The surface that the binder came to cover lies on the N-terminal domain of the thiol:disulfide interchange protein DsbD, from the Bacteroidota/Chlorobiota group. It consists of two strands near the end of the chain, the turn that joins them and a neighbouring loop. The binder was a 64-residue minibinder. All the structures and binding outcomes described here came from calculation, and none was measured.

Target sequence: MQLLIVLLMVSFINLFPGNDKPKPVENKHVTFKASIVETSLKAGMTGTLQLTLTPTKGIHINLDPPMNVIMDSSASIGNVEKLTIPKNEKTGYLDASKPVTLKFKLAANVKPGKLNLKGTFTYFYCSDAEGWCNRFKQPIDVTVTVSK

Starting binder sequence: MDIFEKVEFDEENGIFRLKTKEAYSISEVDKEVEKYLKENGYKKDDDDTMYLDKKERIYTYKIK

Structure prediction before any mutation:
């Protein structure tokens, strides 16, 4: 009786774990890397954000539903273009050998120095062998150097 | 909801589960779920984690 009660409580506790983690959540099935192509950018110029997803063996990234990126609102960013998504035309999945890219324009009045850009990259991944799909909301946290 | 075989609201935990009649695309199901939730006074939680069991055709959504 008590062992069954403990097992049930553990199951309920783990169904929706608390969200008071102090650091970004990582996807065990998909490694993520974000980088800015340009070493530095001047105010008003366009930068390129590269978002690299590396799934483990047997995992693929679905493009249905479509992935998206939402950058946190900032007075330092004027315009954000649509994602450029490398598609494997034979499978219809993401070509994970290439980064997903996003062009953004710095505001004309941004000050020189280090600028932190934050956002959320939402994508879908599936395991064919295990027969499941899941959504992941990947935090983006990158720094761009604004030059004079 | 022509594509739903069974639906379940777990309001205590803020969860909506459904089983589809066939193996529809995830986008198609996602659209129908959003429509169904709106009609019932709910919407998908912004922090939601959609989970699909492909073998059982069971979708799990977090809602508010």
């Amino acid at each position: 009786m008590q062992l069954l009660i403990v097992l049930l409580m553990v199951s309920f506790i783990n169904l929706f774990p608390g969200n008071d983690k102090p650091k970004p959540v990582e996807n065990k099935h998909v490694t993520f890397k974000a980088s800015i192509v340009e070493t530095s950018l001047k105010a008003g110029m366009t930068g390129t954000l590269q978002l690299t997803l590396t799934p483990t063996k047997g995992i693929h990234i679905n493009l249905d539903p479509p992935m998206n990126v939402i950058m946190d609102s900032s007075a330092s960013i004027g315009n954000v273009e649509k994602l450029t998504i490398p598609k494997n035309e034979k499978t219809g999945y993401l070509d994970a050998s290439k980064p997903v890219t996003l062009k953004f324009k710095l505001a004309a009045n941004v000050k020189p120095g280090k600028l932190n850009l934050k956002g959320t990259f939402t994508y879908f991944y599936c395991s064919d062998a295990e027969g499941w799909c899941n959504r992941f909301k990947q935090p983006i946290d990158v720094t761009v150097t604004v030059s004079k | 909801m022509d594509i739903f075989e069974k639906v379940e609201f777990d309001e205590e935990n803020g969860i909506f589960r459904l089983k589809t009649k066939e193996a529809y695309s995830i986008s198609e199901v996602d659209k129908e779920v959003e429509k169904y939730l709106k009609e019932n006074g709910y919407k998908k939680d912004d922090d939601d984690t959609m989970y699909l069991d492909k073998k059982e055709r069971i979708y799990t959504y977090k809602i508010k």

The starting binder had no reliable modelled position on the target. It served as the initial working design, the best sequence so far, on which each variant was built and against which it was compared.

Leu52Gly, in the binder's third strand, was predicted to impair binding. Neither sequence settled on the target, so no contact could account for the difference. Glycine generally makes a strand more flexible, which may have contributed.

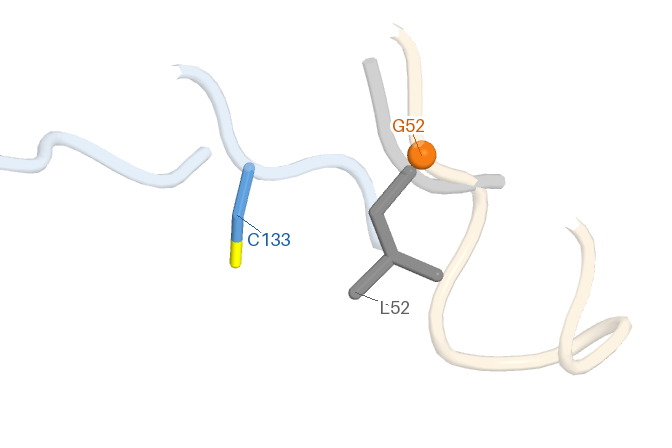
Leu52Gly near target Cys133, with the old side chain in gray, the new one in orange and target residues in blue. These views use one predicted model apiece and draw its polar contacts as dashes; the description keeps to bonds found in a majority of the models.

Ile26Trp and Ser27Arg, made together in the first helix, lowered predicted affinity. Both added bulk and the arginine added a positive charge, but with the placement still uncertain, neither could be singled out.

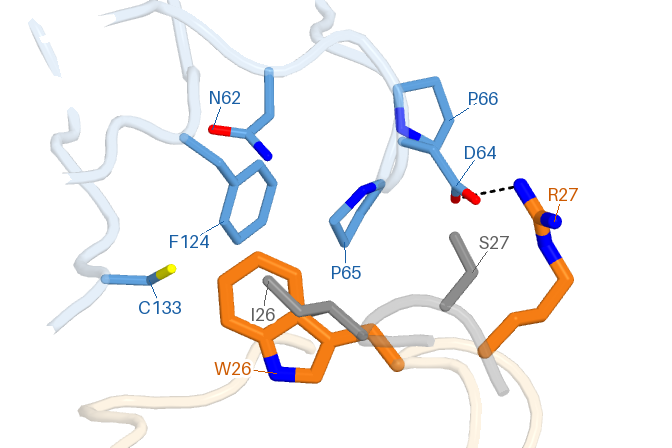
Ile26Trp and Ser27Arg with target Asn62, Asp64, Pro65, Phe124 and Cys133.

With Leu52Glu, Asp53Thr and Lys54Leu, predicted affinity was lower. These substitutions rearranged the charges along the third strand and the loop after it, and yielded no dependable interface from which to read a cause.

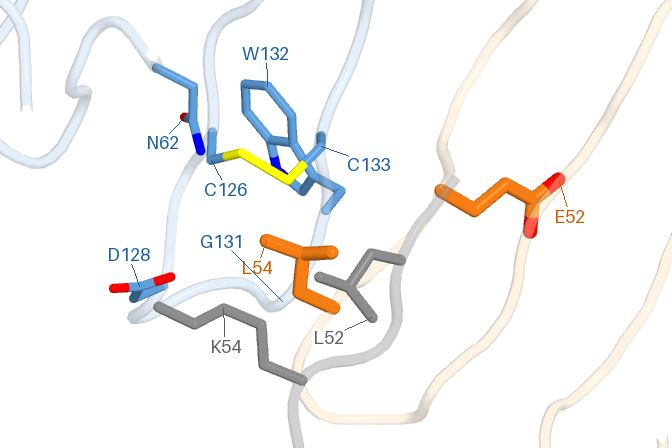
Leu52Glu and Lys54Leu with target Cys126, Asp128, Gly131, Trp132 and Cys133.

The combination of Ile15Val, Asp48Gln and Asp53Ser was predicted to impair binding. It shortened a side chain in the second strand and removed negative charges from the third strand and the loop before it. The binder still lacked a defined site, and the starting sequence remained the working design.

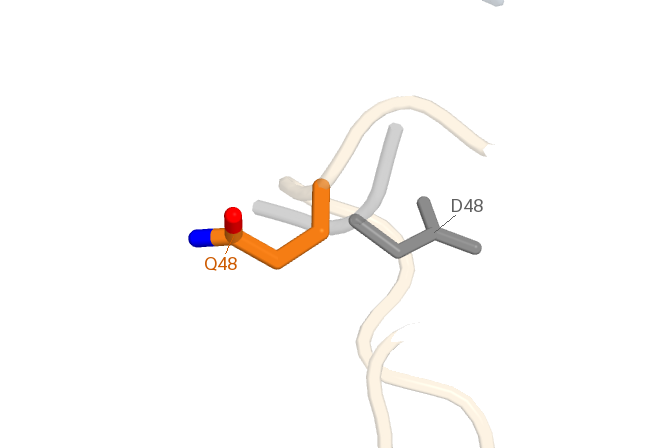
Asp48Gln, with no target residue close enough to be drawn.

Met50Trp, in the third strand, made predicted affinity far higher. The binder now adopted a well-defined position, with Trp50 lying against target Phe124, Cys133, Asn134 and Arg135. A broad, rigid indole can cover both nonpolar side chains and the aliphatic parts of polar ones, and it probably supplied an anchor that the slender methionine could not. Further along, binder Leu52 and Lys54 formed backbone hydrogen bonds with target Cys133 and Gly131, respectively, in the manner of paired strands. This variant became the working design.

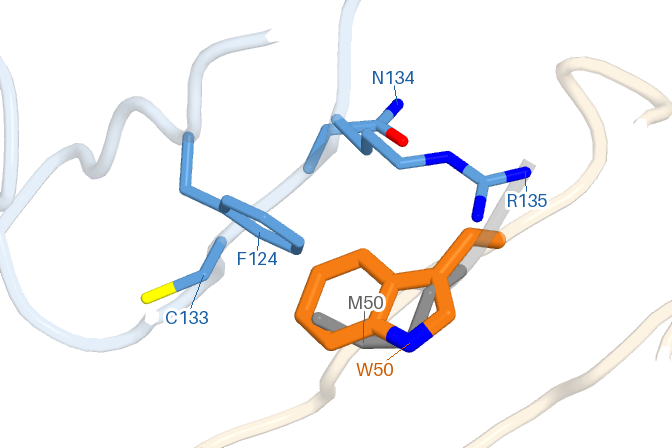
Met50Trp with target Phe124, Cys133, Asn134 and Arg135.

Glu8Met, in the first strand, was predicted to impair binding severely. The defined placement disappeared, although Glu8 had made no persistent contact with the target. The interface did not explain this result; an indirect effect on the binder's fold was one possibility.

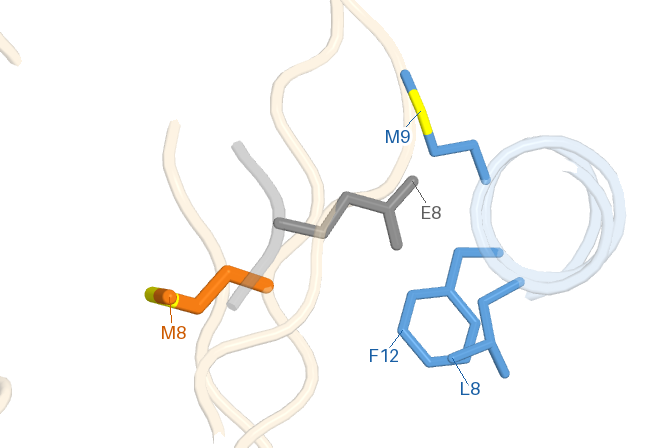
Glu8Met with target Leu8, Met9 and Phe12.

Together, Lys44Leu, Leu52Val and Lys54Met were predicted to improve binding. Loop position 44 had no lasting target contact before or after. Val52 kept the backbone hydrogen bond to target Cys133 but gave up leucine's packing there. Met54 kept its backbone bond and packing with target Gly131, while losing lysine's salt bridge to Asp128 and its contact with Trp132 and Cys133.

The binder also shifted, bringing its Ile26 against target Asp64, its Trp50 against Pro65 and its Lys55 into a hydrogen bond with the backbone of Ala129. Valine's preference for strands and this new seating may have outweighed the losses, though no substitution could be credited alone. All three were carried into the working design.

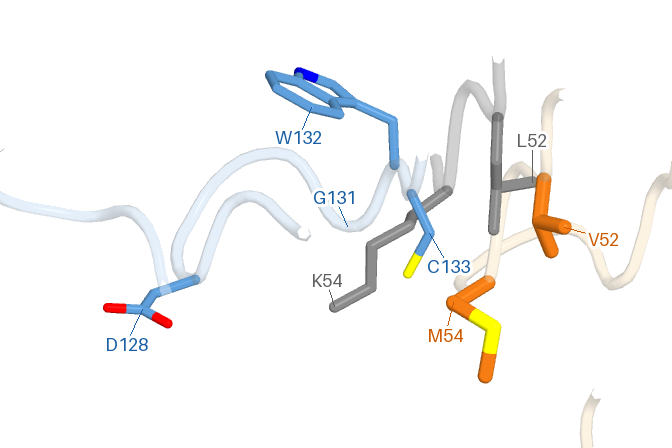
Leu52Val and Lys54Met with target Asp128, Gly131, Trp132 and Cys133.

For Thr49Met with Tyr51Met, predicted affinity was far lower. Binder Thr49, just before the third strand, had only grazed target Arg135, whereas Tyr51 had rested on Trp132. The variant no longer held a clear position. Loss of the aromatic pairing was a plausible cause, but it could not be separated from the change at 49.

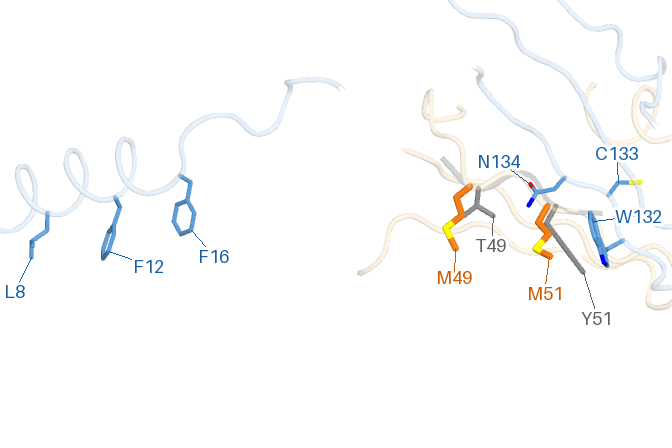
Thr49Met and Tyr51Met with target Phe12, Phe16, Trp132, Cys133 and Asn134.

Ser25Gln and Ile26Phe, at the start of the first helix, gave a higher predicted affinity. Gln25 only brushed target Asp64, as serine had. Phe26 retained isoleucine's backbone hydrogen bond to Asp64 and its packing against target Asp64, Pro65 and Cys133.

The contacts changed elsewhere. Binder Asp46 gained salt bridges to target Arg135 and Lys137, and Tyr51 reached Asn134. Meanwhile, binder Asp47 lost its salt bridge to Lys137, and Lys55 let go of Ala129 and Glu130. A small adjustment in fit may have produced the gain, but its source was unresolved. The working design took both substitutions.

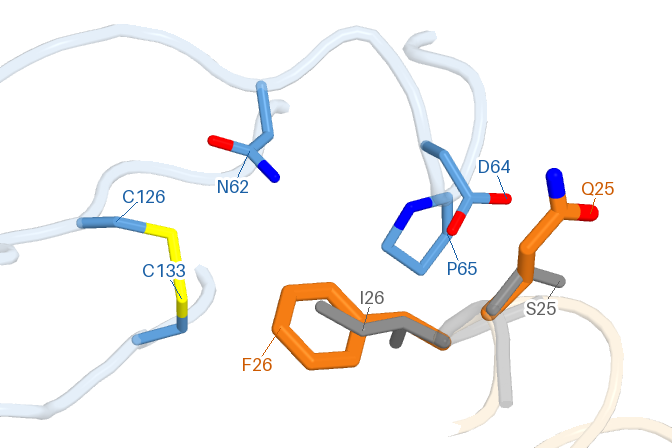
Ser25Gln and Ile26Phe with target Asn62, Asp64, Pro65, Cys126 and Cys133.

Phe26Met left predicted affinity about the same. Methionine preserved the backbone bond to target Asp64 and the packing on Pro65 and Cys133. It no longer packed against Asp64, and the salt bridge from binder Asp46 to target Arg135 was lost, at no evident cost. An aromatic ring therefore seemed unnecessary here, although Phe26 was retained.

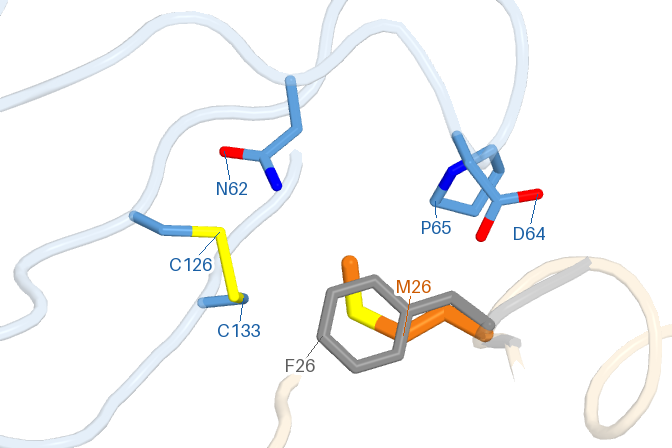
Phe26Met with target Asn62, Asp64, Pro65, Cys126 and Cys133.

Gln25Asn had essentially no effect on predicted binding. The shorter amide made the same marginal contact with target Asp64, consistent with a position at the rim of the interface. The working design kept Gln25.

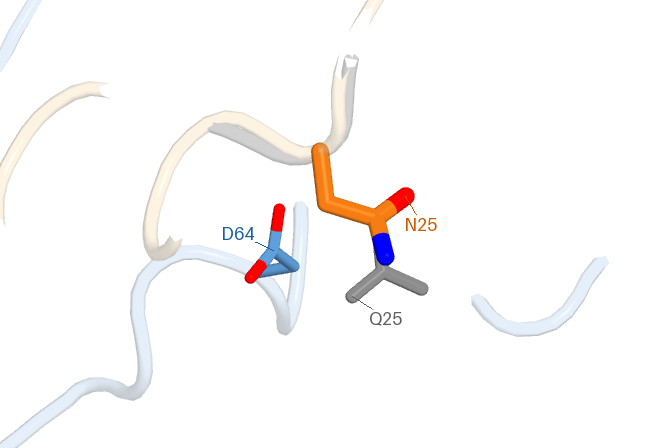
Gln25Asn beside target Asp64.

With Phe26Trp, predicted affinity was far lower. Phenylalanine had fitted against target Asp64, Pro65 and Cys133, but with tryptophan the binder could not be placed reliably. The fused rings were probably too large for this space, and may have kept the helix backbone from approaching Asp64.

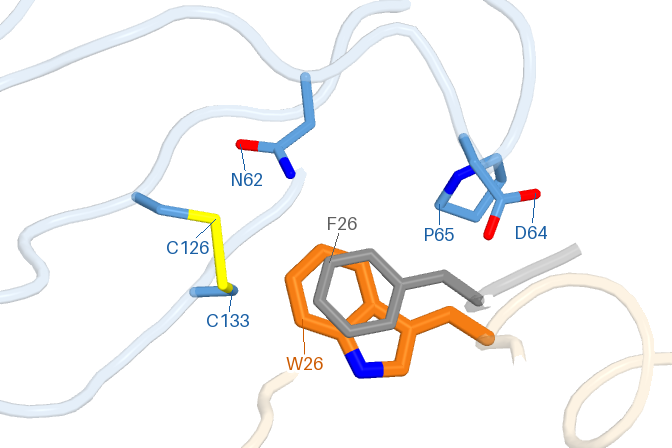
Phe26Trp with target Asn62, Asp64, Pro65, Cys126 and Cys133.

Predicted affinity was roughly unchanged by Phe26Leu. Leucine reproduced the backbone bond to target Asp64 and the packing on Asp64, Pro65 and Cys133, supporting the idea that a moderately sized hydrophobic side chain was enough. Binder Asp46 lost its salt bridges to target Arg135 and Lys137, which suggested that these charge pairs contributed little. Phe26 stayed in the working design.

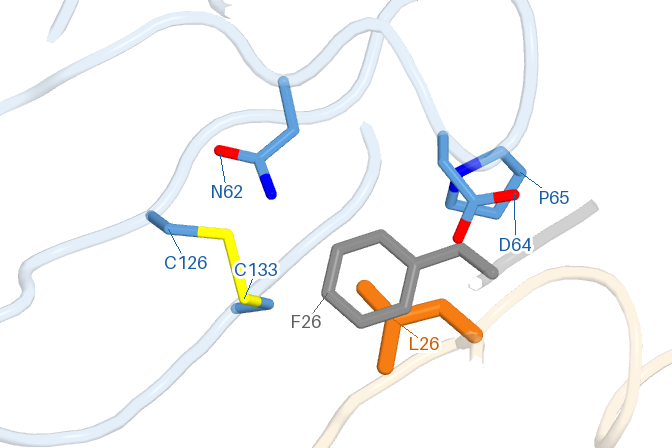
Phe26Leu with target Asn62, Asp64, Pro65, Cys126 and Cys133.

Trp50Ile was predicted to impair binding greatly. Tryptophan had spanned target Pro65, Phe124, Cys133, Asn134 and Arg135, and without it the binder lost its defined position. Isoleucine, like the original methionine, is hydrophobic but much smaller, so this site appeared to need a broad surface as well as nonpolar character.

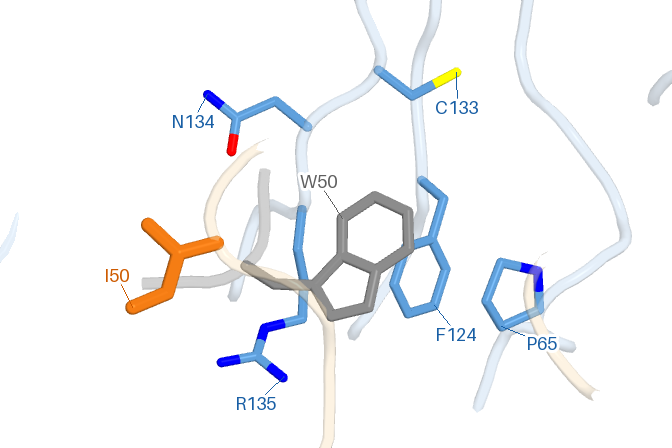
Trp50Ile with target Pro65, Phe124, Cys133, Asn134 and Arg135.

Thr49Asp lowered predicted affinity. The aspartate made only glancing contact with target Arg135 and Asn19, and formed no salt bridge with the arginine. Binder Asp47 gained a salt bridge to target Lys23, but the backbones of binder Asp46 and Asp48 lost their hydrogen bonds to Arg135. Adding another negative charge to a run of aspartates may have pushed the loop out of the shape that held the arginine.

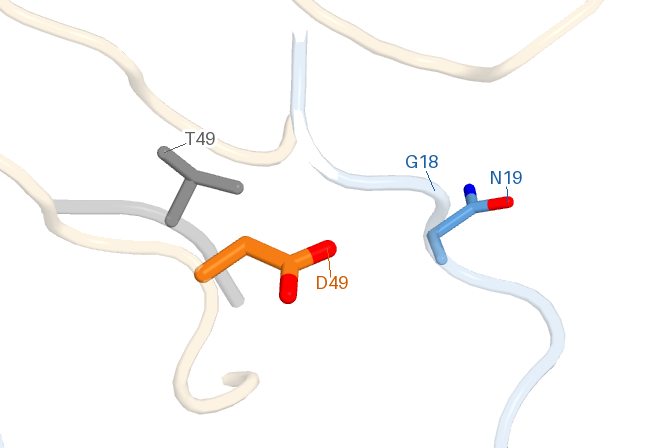
Thr49Asp with target Gly18 and Asn19.

Val52Phe was predicted to impair binding. The backbone bond to target Cys133 survived, and the ring added packing on that residue. Binder Met54, however, moved off Cys133, which it touched in the working design, and onto target Cys126 and Asp128. Binder Tyr51 lost contact with target Asn134, and Asp46 lost its salt bridge to Arg135. The larger side chain seemed to have gained its own contact by displacing its neighbours, and Val52 was kept.

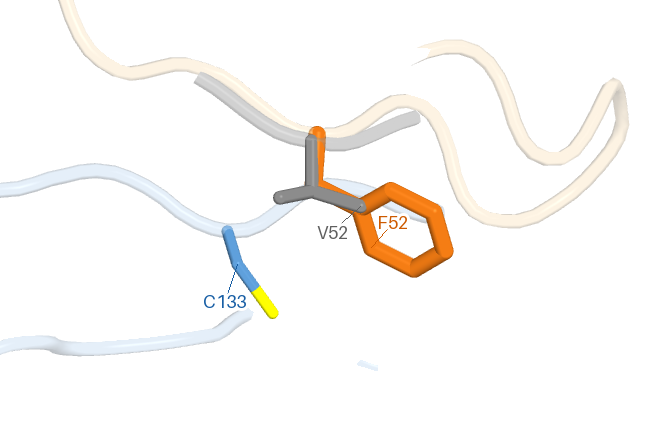
Val52Phe beside target Cys133.

For Trp50Asp, Val52Phe and Thr60Glu together, predicted affinity was far lower. No reliable placement remained. Binder Thr60, in the fourth strand, had made no steady target contact, and Phe52 alone had still allowed a defined complex. The likeliest cause was therefore the small, charged aspartate replacing the indole over target Pro65, Phe124 and Cys133, though this variant did not isolate it.

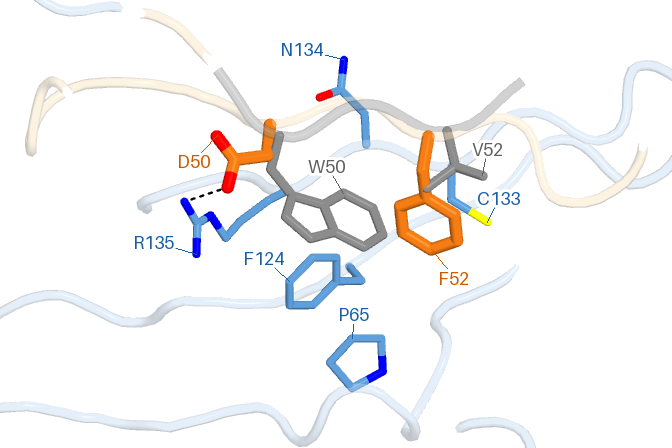
Trp50Asp and Val52Phe with target Pro65, Phe124, Cys133, Asn134 and Arg135.

The best design overall carried Ser25Gln, Ile26Phe, Lys44Leu, Met50Trp, Leu52Val and Lys54Met. Its predicted affinity was far higher than that of the starting binder, and its interface was modelled with confidence.

Final binder sequence: MDIFEKVEFDEENGIFRLKTKEAYQFSEVDKEVEKYLKENGYKLDDDDTWYVDMKERIYTYKIK

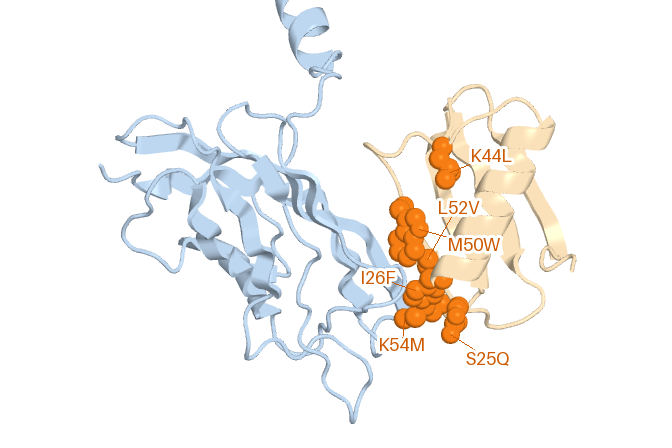
The final complex, with the target in pale blue, the binder in pale orange and the side chains that differ from the start as orange spheres.

Above all, the predictions favored a broad aromatic side chain at binder position 50, where tryptophan covered target Pro65, Phe124 and the stretch from Cys133 to Arg135. Around that anchor, they favored backbone pairing of binder Val52 with target Cys133 and of Met54 with Gly131, with a compact side chain at 52. Binder Tyr51 lay against target Trp132 and Asn134 and appeared worth keeping, although it was never changed alone. In the final model, Met54 also packed along target Gly131 to Cys133, and Lys55 against Gly131.

At binder position 26, the predictions favored phenylalanine, leucine or methionine about equally against target Pro65 and Cys133. The backbones of residues 26 and 27 and the side chain of Ser27 hydrogen-bonded to target Asp64, while position 25 accepted either amide. In the binder's acidic loop, the backbone bonds from Asp46 and Asp48 to target Arg135 seemed to matter more than the salt bridges. The predictions disfavored smaller residues at 50, tryptophan at 26, phenylalanine at 52, aspartate at 49 and, for reasons the contacts did not reveal, methionine in place of Glu8.